# Design review of a minibinder against the glycerol-3-phosphate transporter ATP-binding subunit

The binder covered an exposed, largely hydrophobic β-sheet edge on the ATP-binding subunit of the bacterial glycerol-3-phosphate transporter, together with an adjoining glycine-rich loop and parts of the flanking helices.

Target sequence: MAGLKLQAVSKSWDGKTQVIQPLTLDVADGEFIVMVGPSGCGKSTLLRMVAGLERVTSGDIWIDRKRVTEMEPKDRGIAMVFQNYALYPHMSVEENMAWGLKIRGMGKGLIAERVQEAARILELDGLLKRRPRELSGGQRQRVAMGRAIVRDPAVFLFDEPLSNLDAKLRVQMRLELQQLHRRLKTTLAVRHP

Starting binder, 63 residues: RKDNFLILIFDKKGNVRVLDPKNKIEFFIPPSKDKKEAFEKVEKYLSPERREIFKKAIEEYYP

Predicted structure:
């Protein structure tokens, strides 16, 4: 069964002009999706509809064989990293990564295990006690990725994860996204400018 | 402008599905030996502006 399926998904803000024309797309588990194009072209709208942050006008969305079209974001088995990530400035890196799991009541041992694994993947091991203001822009982006990774989602959604990086960091992060995809073998969708 | 984007789907076998939602075009690229070959397979089906978008994506994400 596909990890992500769109069945004639459309979006219109006024009922007449479609920002997203009916789109049918069947993405197998572990496939890598890239949406590429200029700003303002509907990529963000599509990502937001998959995440549950925007209602579809018509059609259905399926994640991991479940219809999630009308489910809340928290119930869809997805994790999204926004272009404008907001880290908790007074929490350390490890606290930022753990927070979502803590509120859900996950045990401390399992939280620590997931945070440690995400930190290893993202090369944040030595920075766990740092606060966001002590990090570069690229490092803060990696912490935002870590918050998604620790949730172990069926599908990852990345909204322009490379756009806040200079050219050299962009190459490094592209390789890390590829490595992340290979390690996790989950469906990964990236919005790219 | 609006809905002026491409969706590329890379599978484990090296196939690439390319979707253009605005123009309702979808095509399939079998495994290629390198990025240049992948681009050449698609070039004639894309407008000049789409070729640039596709080329950029292939250079960035094609293994």
């Amino acid at each position: 069964m596909a990890g992500l399926k769109l069945q004639a998904v459309s979006k219109s803000w006024d009922g007449k002009t479609q920002v997203i024309q009916p789109l049918t797309l069947d993405v197998a588990d572990g496939e890598f999706i890239v949406m590429v194009g200029p700003s303002g072209c509907g990529k963000s709208t599509l990502l937001r509809m998959v995440a549950g942050l925007e209602r579809v006008t018509s059609g259905d969305i399926w994640i991991d064989r479940k219809r999630v079209t009308e489910m809340e974001p928290k119930d869809r088995g997805i994790a999204m990293v926004f272009q404008n990530y907001a880290l908790y400035p007074h929490m350390s890196v490890e606290e930022n990564m753990a927070w979502g799991l803590k509120i859900r009541g996950m045990g401390k041992g399992l939280i620590a295990e997931r945070v440690q694994e995400a930190a290893r993947i993202l090369e944040l091991d030595g920075l766990l006690k740092r606060r966001p203001r002590e990090l570069s822009g690229g490092q803060r982006q990696r912490v935002a990725m870590g918050r998604a990774i620790v949730r172990d989602p069926a599908v990852f959604l990345f909204d322009e994860p490379l756009s806040n990086l200079d050219a050299k960091l962009r190459v490094q992060m592209r390789l890390e996204l590829q490595q992340l995809h290979r390690r996790l073998k989950t469906t990964l969708a990236v919005r790219h400018p | 402008r609006k809905d002026n984007f491409l969706i590329l789907i890379f599978d484990k076998k090296g196939n690439v599905r390319v979707l253009d939602p605005k123009n309702k075009i979808e095509f399939f690229i079998p495994p290629s030996k390198d990025k240049k070959e992948a681009f050449e397979k698609v070039e004639k089906y894309l407008s000049p502006e789409r070729r640039e978008i596709f080329k950029k994506a292939i250079e960035e994400y094609y293994p």

The binder's first strand extended the sheet, with Leu6, Leu8 and Phe10 forming backbone hydrogen bonds to target Val36, Val34 and Phe32. Its second helix lay across these residues and reached target Arg174 and His192. All structures and binding effects were computed rather than measured. Each mutant was compared with the parent sequence, the best design up to that point.

Mutant 1. Phe5Met and Glu60Tyr were evaluated together, and this binder was predicted to bind more strongly than the starting design. Met5 kept most of the phenylalanine's contacts around the target's glycine-rich loop. On the second helix, Tyr60 traded a salt bridge with target Arg174 for broad packing that included Val34, Leu177 and Val190, plausibly burying more hydrophobic surface. Neither change was isolated, and both were carried forward.

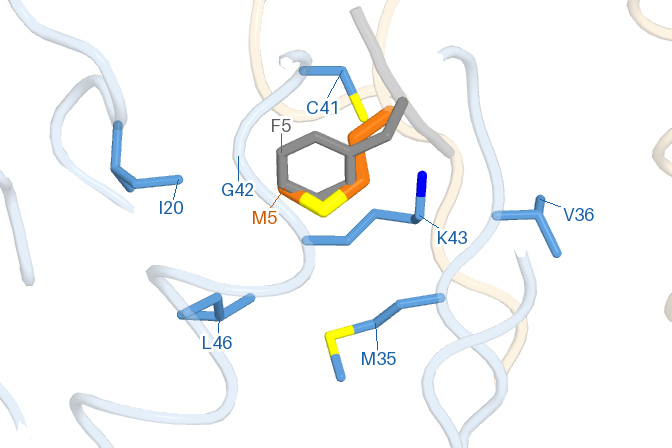
Phe5Met, with the old side chain gray, the new one orange, and target residues including Cys41, Lys43 and Leu46 blue. These views use one predicted model apiece and draw its polar contacts as dashes; the text counts only contacts that most of the models share.

Mutant 2. With Phe10Arg, predicted affinity rose. Arginine preserved both the backbone bond and the packing with target Phe32, while binder Tyr61 gained a hydrogen bond to that residue's backbone. A long aliphatic stem with a charged tip may suit this end of the strand. Arg10 joined the parent sequence.

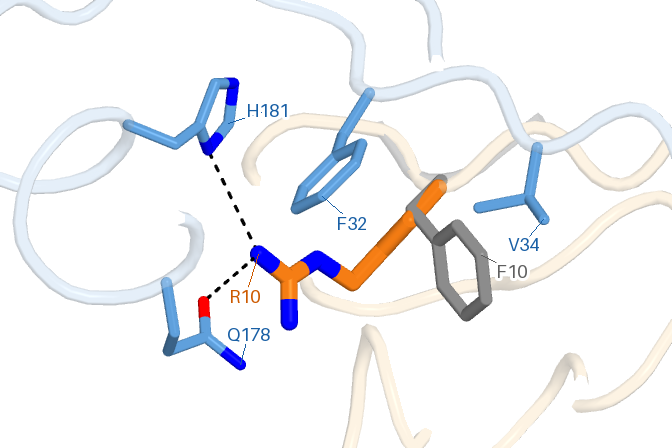
Phe10Arg near target Phe32, Gln178 and His181.

Mutant 3. Introducing Leu6Pro and Lys12Met sharply lowered predicted affinity. Proline has no amide hydrogen, and the strand's backbone bond to target Val36 disappeared. That loss probably outweighed the added loop contacts from Met12 to target Ala28 and Glu31. Neither change was kept.

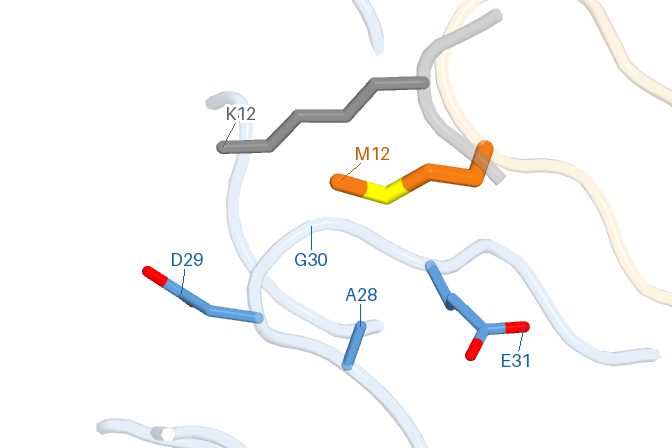
Lys12Met beside target Ala28, Gly30 and Glu31.

Mutant 4. The Leu6Met and Tyr61His changes badly hurt modelled binding and were dropped. Met6 still paired with target Val36. His61 still lay against target Phe32 and Val34 but lacked the tyrosine's hydrogen bond to the Phe32 backbone, so its shorter reach may have contributed.

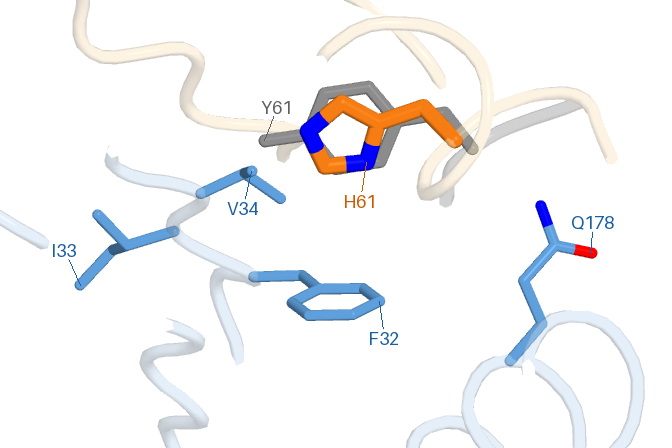
Tyr61His near target Phe32, Val34 and Gln178.

Mutant 5. Leu8Met and Asp11Lys were evaluated, and this binder was predicted to bind far more weakly than the parent sequence. Met8 maintained the backbone bond to target Val34, and Lys11 replaced a like-charge pairing with a salt bridge to target Glu31. These apparently favorable contacts did not explain the decline, and both changes were discarded.

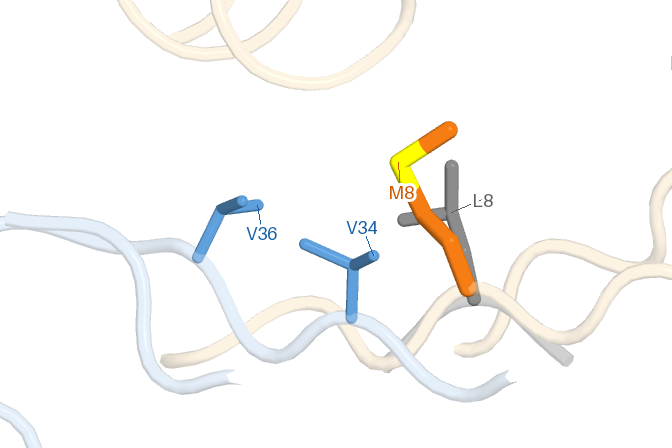
Leu8Met beside target Val34 and Val36.

Mutant 6. With Lys22Glu, predicted affinity stayed about where it was. Either side chain only grazed target Gln21, suggesting that charge mattered little at this loop position. Lys22 remained.

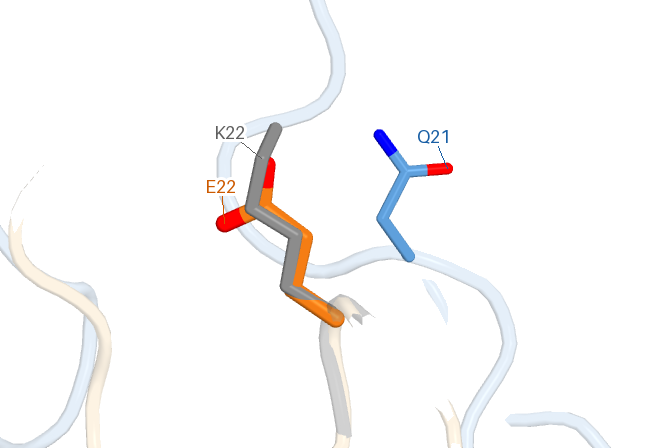
Lys22Glu near target Gln21.

Mutant 7. Introducing Asp11Ile greatly lowered computed affinity, so Asp11 stayed. Isoleucine removed the like charge beside target Glu31, but binder Arg17 lost its salt bridge to that residue, and binder Arg10 and Lys12 lost packing. The aspartate may have organized this polar corner, which would also fit the lysine result in mutant 5.

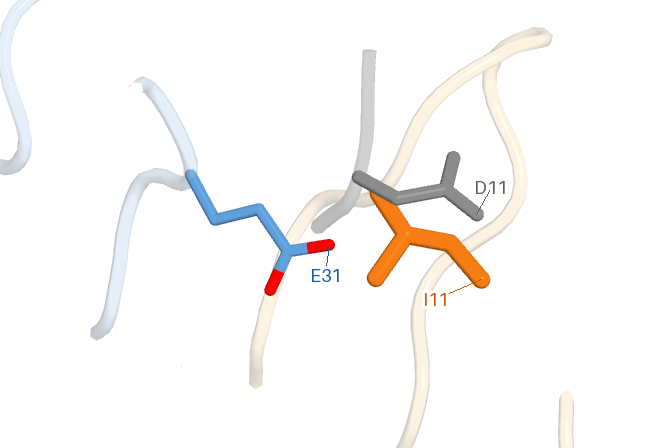
Asp11Ile beside target Glu31.

Mutant 8. The Lys2Pro, Ile9Arg and Tyr60Glu changes severely hurt predicted binding. Position 2 gave up only marginal contacts, and Arg9 exchanged some packing for polar bonds to target Asp26 and Glu31. Glu60 recovered the salt bridge with target Arg174 but no longer covered Leu162, Leu177 or Val190, a likely cost. None was adopted.

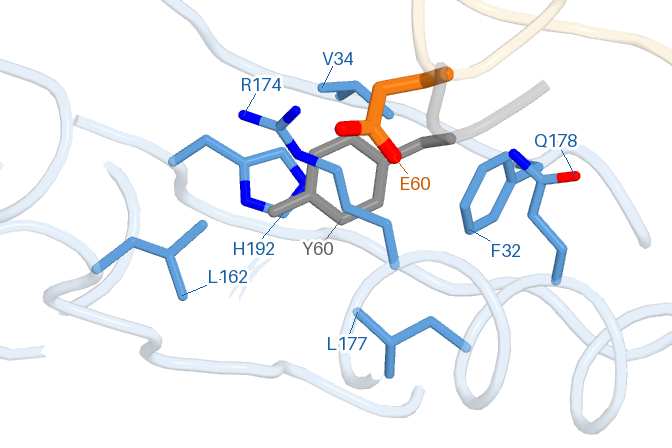
Tyr60Glu among target Val34, Arg174, Leu177 and His192.

Mutant 9. Met5Trp and Leu6Thr gave a binder expected to bind more weakly than the parent sequence. Trp5 added contact with target Leu46, and Thr6 kept the backbone bond to target Val36. Farther away, binder Pro63 left target Leu175. The contacts offered no clear cause, and the pair was set aside.

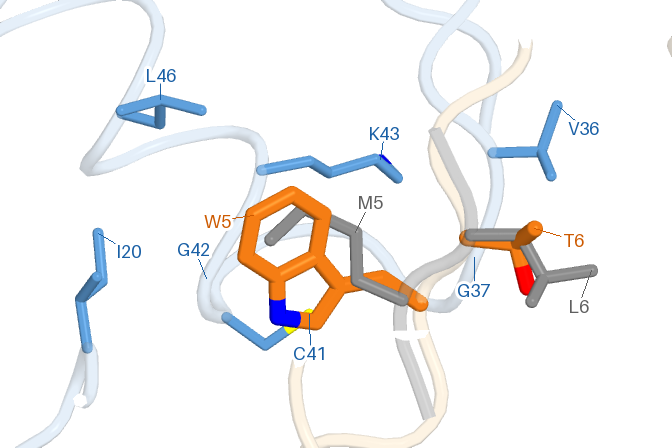
Met5Trp and Leu6Thr near target Val36, Cys41, Lys43 and Leu46.

Mutant 10. With Arg17Ala and Ala57Leu, modelled affinity fell steeply. Truncating Arg17 on the second strand removed its salt bridge to target Glu31 and its hydrogen bond to the Asp26 backbone. Leu57 added contact with target His192 but may have crowded the helix against the sheet. Either change could have been responsible, and neither was retained.

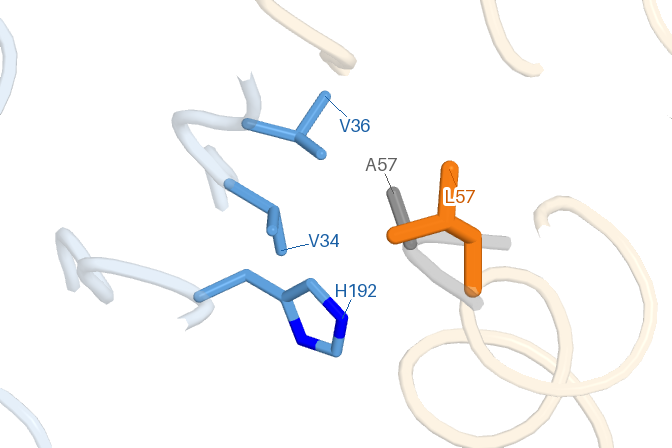
Ala57Leu facing target Val34, Val36 and His192.

Mutant 11. Introducing Leu8Phe, Ile53Leu and Lys56His left predicted affinity about the same. Phe8 preserved strand pairing and added packing against target Val36, while Leu53 and His56 touched the same target residues as before. The extra contact brought no evident benefit, and the parent sequence stood.

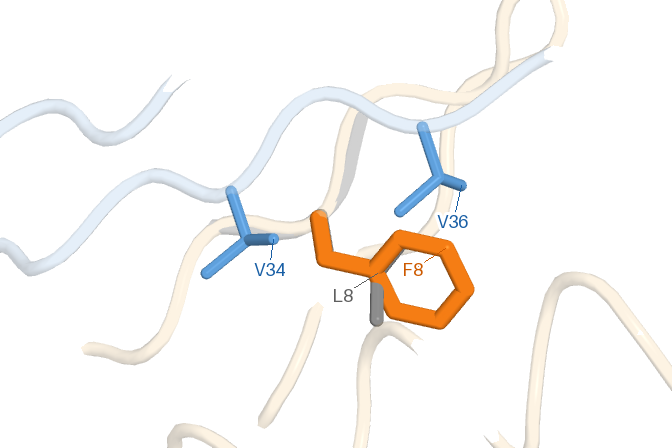
Leu8Phe beside target Val34 and Val36.

Mutant 12. The Ile7Trp and Glu59Tyr changes hurt computed binding greatly and were rejected. Trp7 reached beyond target Met35 to Leu23, Leu25, Ile33 and Leu46, but its ring may have been too bulky there. Meanwhile, target Arg174 lost its salt bridge with binder position 59 and its packing with binder Tyr60.

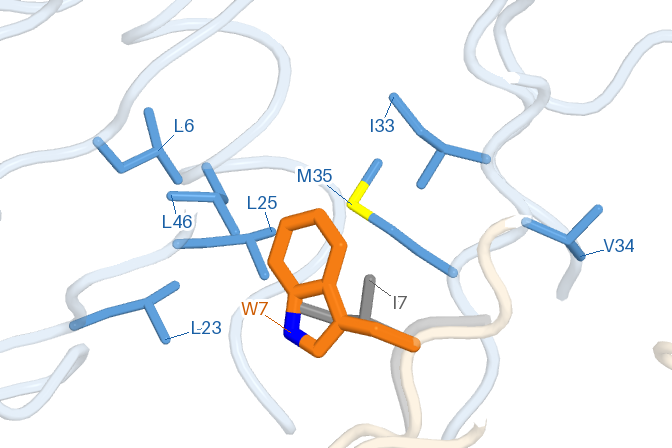
Ile7Trp among target Leu23, Leu25, Ile33, Met35 and Leu46.

Mutant 13. Leu19His, Ile53Met and Glu59Lys were evaluated, and this binder was predicted to bind more strongly than the parent sequence. His19 rested against target Leu25, which the leucine had only brushed. Met53 kept contact with target Val36 but not Gly37, and Lys59 replaced the salt bridge to target Arg174 with a like charge. New packing, also seen at binder Met5, Ile7 and Ala57, may have compensated. All three changes were carried forward.

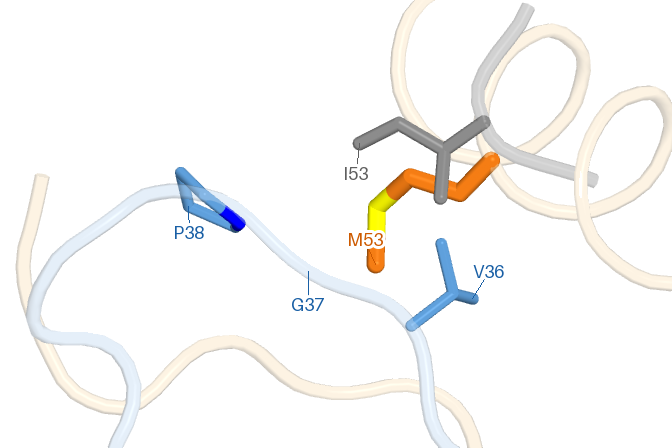
Ile53Met near target Val36, Gly37 and Pro38.

Mutant 14. With Arg1Pro, predicted affinity was essentially unchanged. The terminal arginine's faint contacts with target Gly40 and Cys41 vanished and were apparently dispensable. The change was not kept.

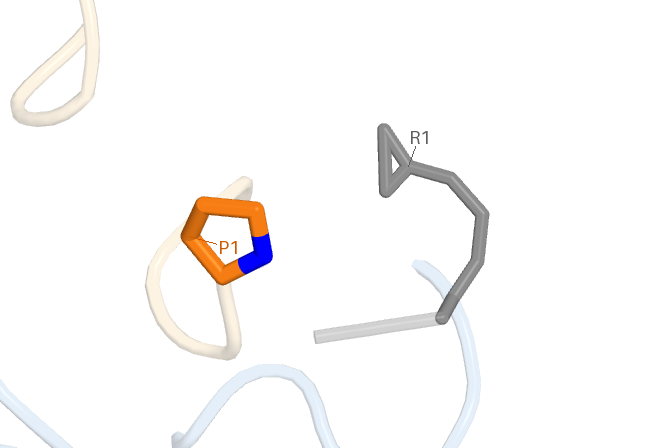
Arg1Pro, with the old binder laid onto the new pose and no target residue close enough to draw.

Mutant 15. Introducing Asp3Ser kept modelled affinity roughly level. Both residues merely skimmed target Val19 and Gln21, so the charge on this loop position probably contributed little. Asp3 remained.

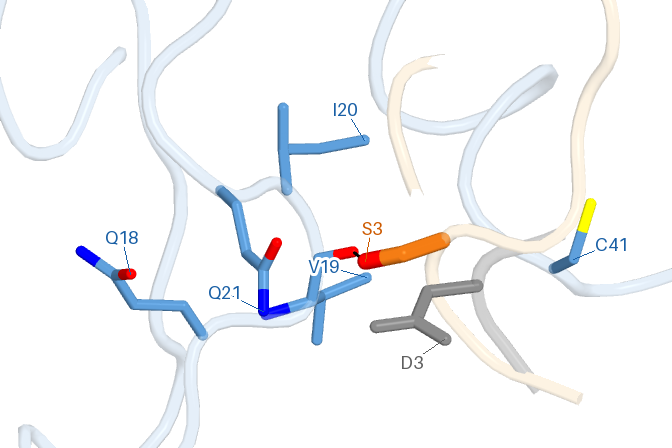
Asp3Ser near target Val19, Ile20 and Gln21.

Mutant 16. The Asn4Asp change was about neutral for predicted binding and was not adopted. The similarly shaped side chains both sat against target Pro38, a contact seemingly indifferent to the added charge.

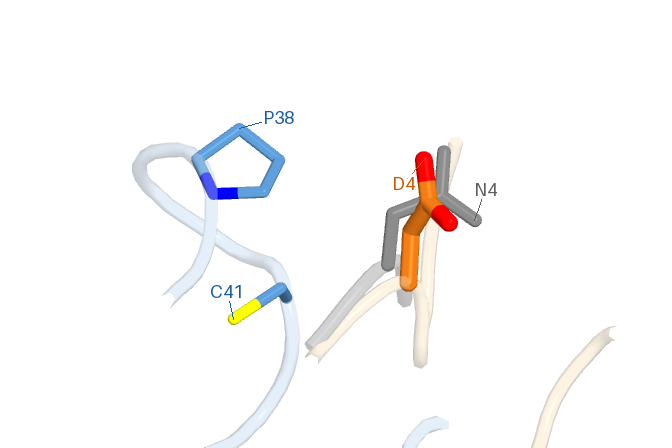
Asn4Asp beside target Pro38 and Cys41.

Mutant 17. Leu6Trp, His19Trp and Tyr60Met gave a binder predicted to bind more weakly than the parent sequence. Trp6 held the strand pairing, and position 19 shifted from target Leu25 to Leu23. Met60 lost the tyrosine's contact with target Leu177 and its hydrogen bond to His192. That fitted a preference for tyrosine without isolating it, and all three changes were dropped.

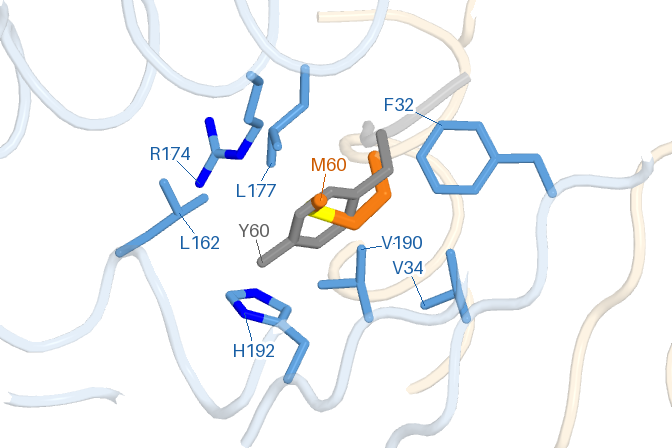
Tyr60Met among target Val34, Leu162, Leu177 and His192.

Mutant 18. With Asn4Asp and Ile9Arg, computed affinity held about steady. Asp4 again touched target Pro38. Arg9 gave up packing with target Ile33 and took over binder Arg17's bonds to the target's Asp26 backbone and Glu31, apparently an even exchange. This suggested that Ile9Arg was not the main liability in mutant 8, although the parent sequence differed. Neither change was kept.

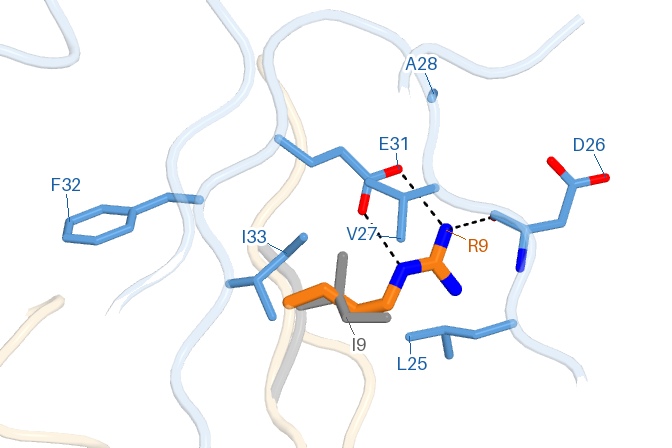
Ile9Arg near target Asp26, Val27, Glu31 and Ile33.

The best design was mutant 13, which was predicted to bind far more strongly than the start and had a confidently modelled interface. It carried Phe5Met, Phe10Arg, Leu19His, Ile53Met, Glu59Lys and Glu60Tyr.

Final binder: RKDNMLILIRDKKGNVRVHDPKNKIEFFIPPSKDKKEAFEKVEKYLSPERREMFKKAIKYYYP

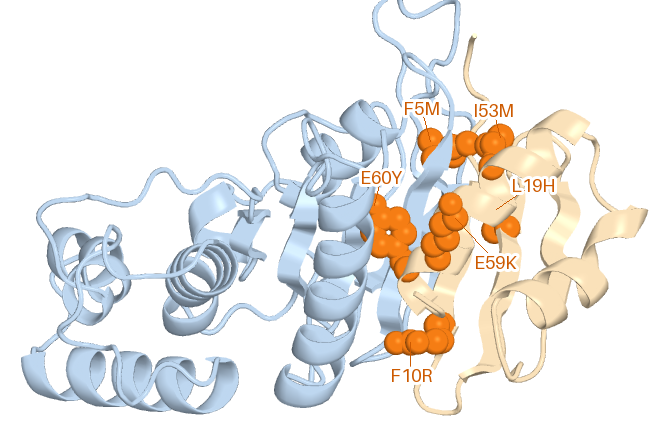
The final complex, with the target pale blue, the binder pale orange and the changed side chains as orange spheres.

The predictions favored a binder strand paired through positions 6, 8 and 10 with target Val36, Val34 and Phe32, supported by medium-sized hydrophobic side chains at 5 and 7. Single changes gave the firmest evidence, favoring arginine over phenylalanine at 10 and aspartate over isoleucine at 11. An arginine reaching target Asp26 and Glu31, from binder position 17 or 9, also appeared useful. On the binder's second helix, combined changes pointed to tyrosines at 60 and 61, whose rings covered hydrophobic surface while hydrogen bonding to target His192 and the Phe32 backbone. Binder positions 1, 3, 4 and 22 tolerated the changes tried.

The predictions argued against replacing binder Asp11, despite its acidic neighbor on the target. Less certainly, they disfavored bulk at 7 or 57 and replacement of Leu6, especially by proline, since those changes were never tested alone. Added contacts or salt bridges did not by themselves ensure better predicted binding.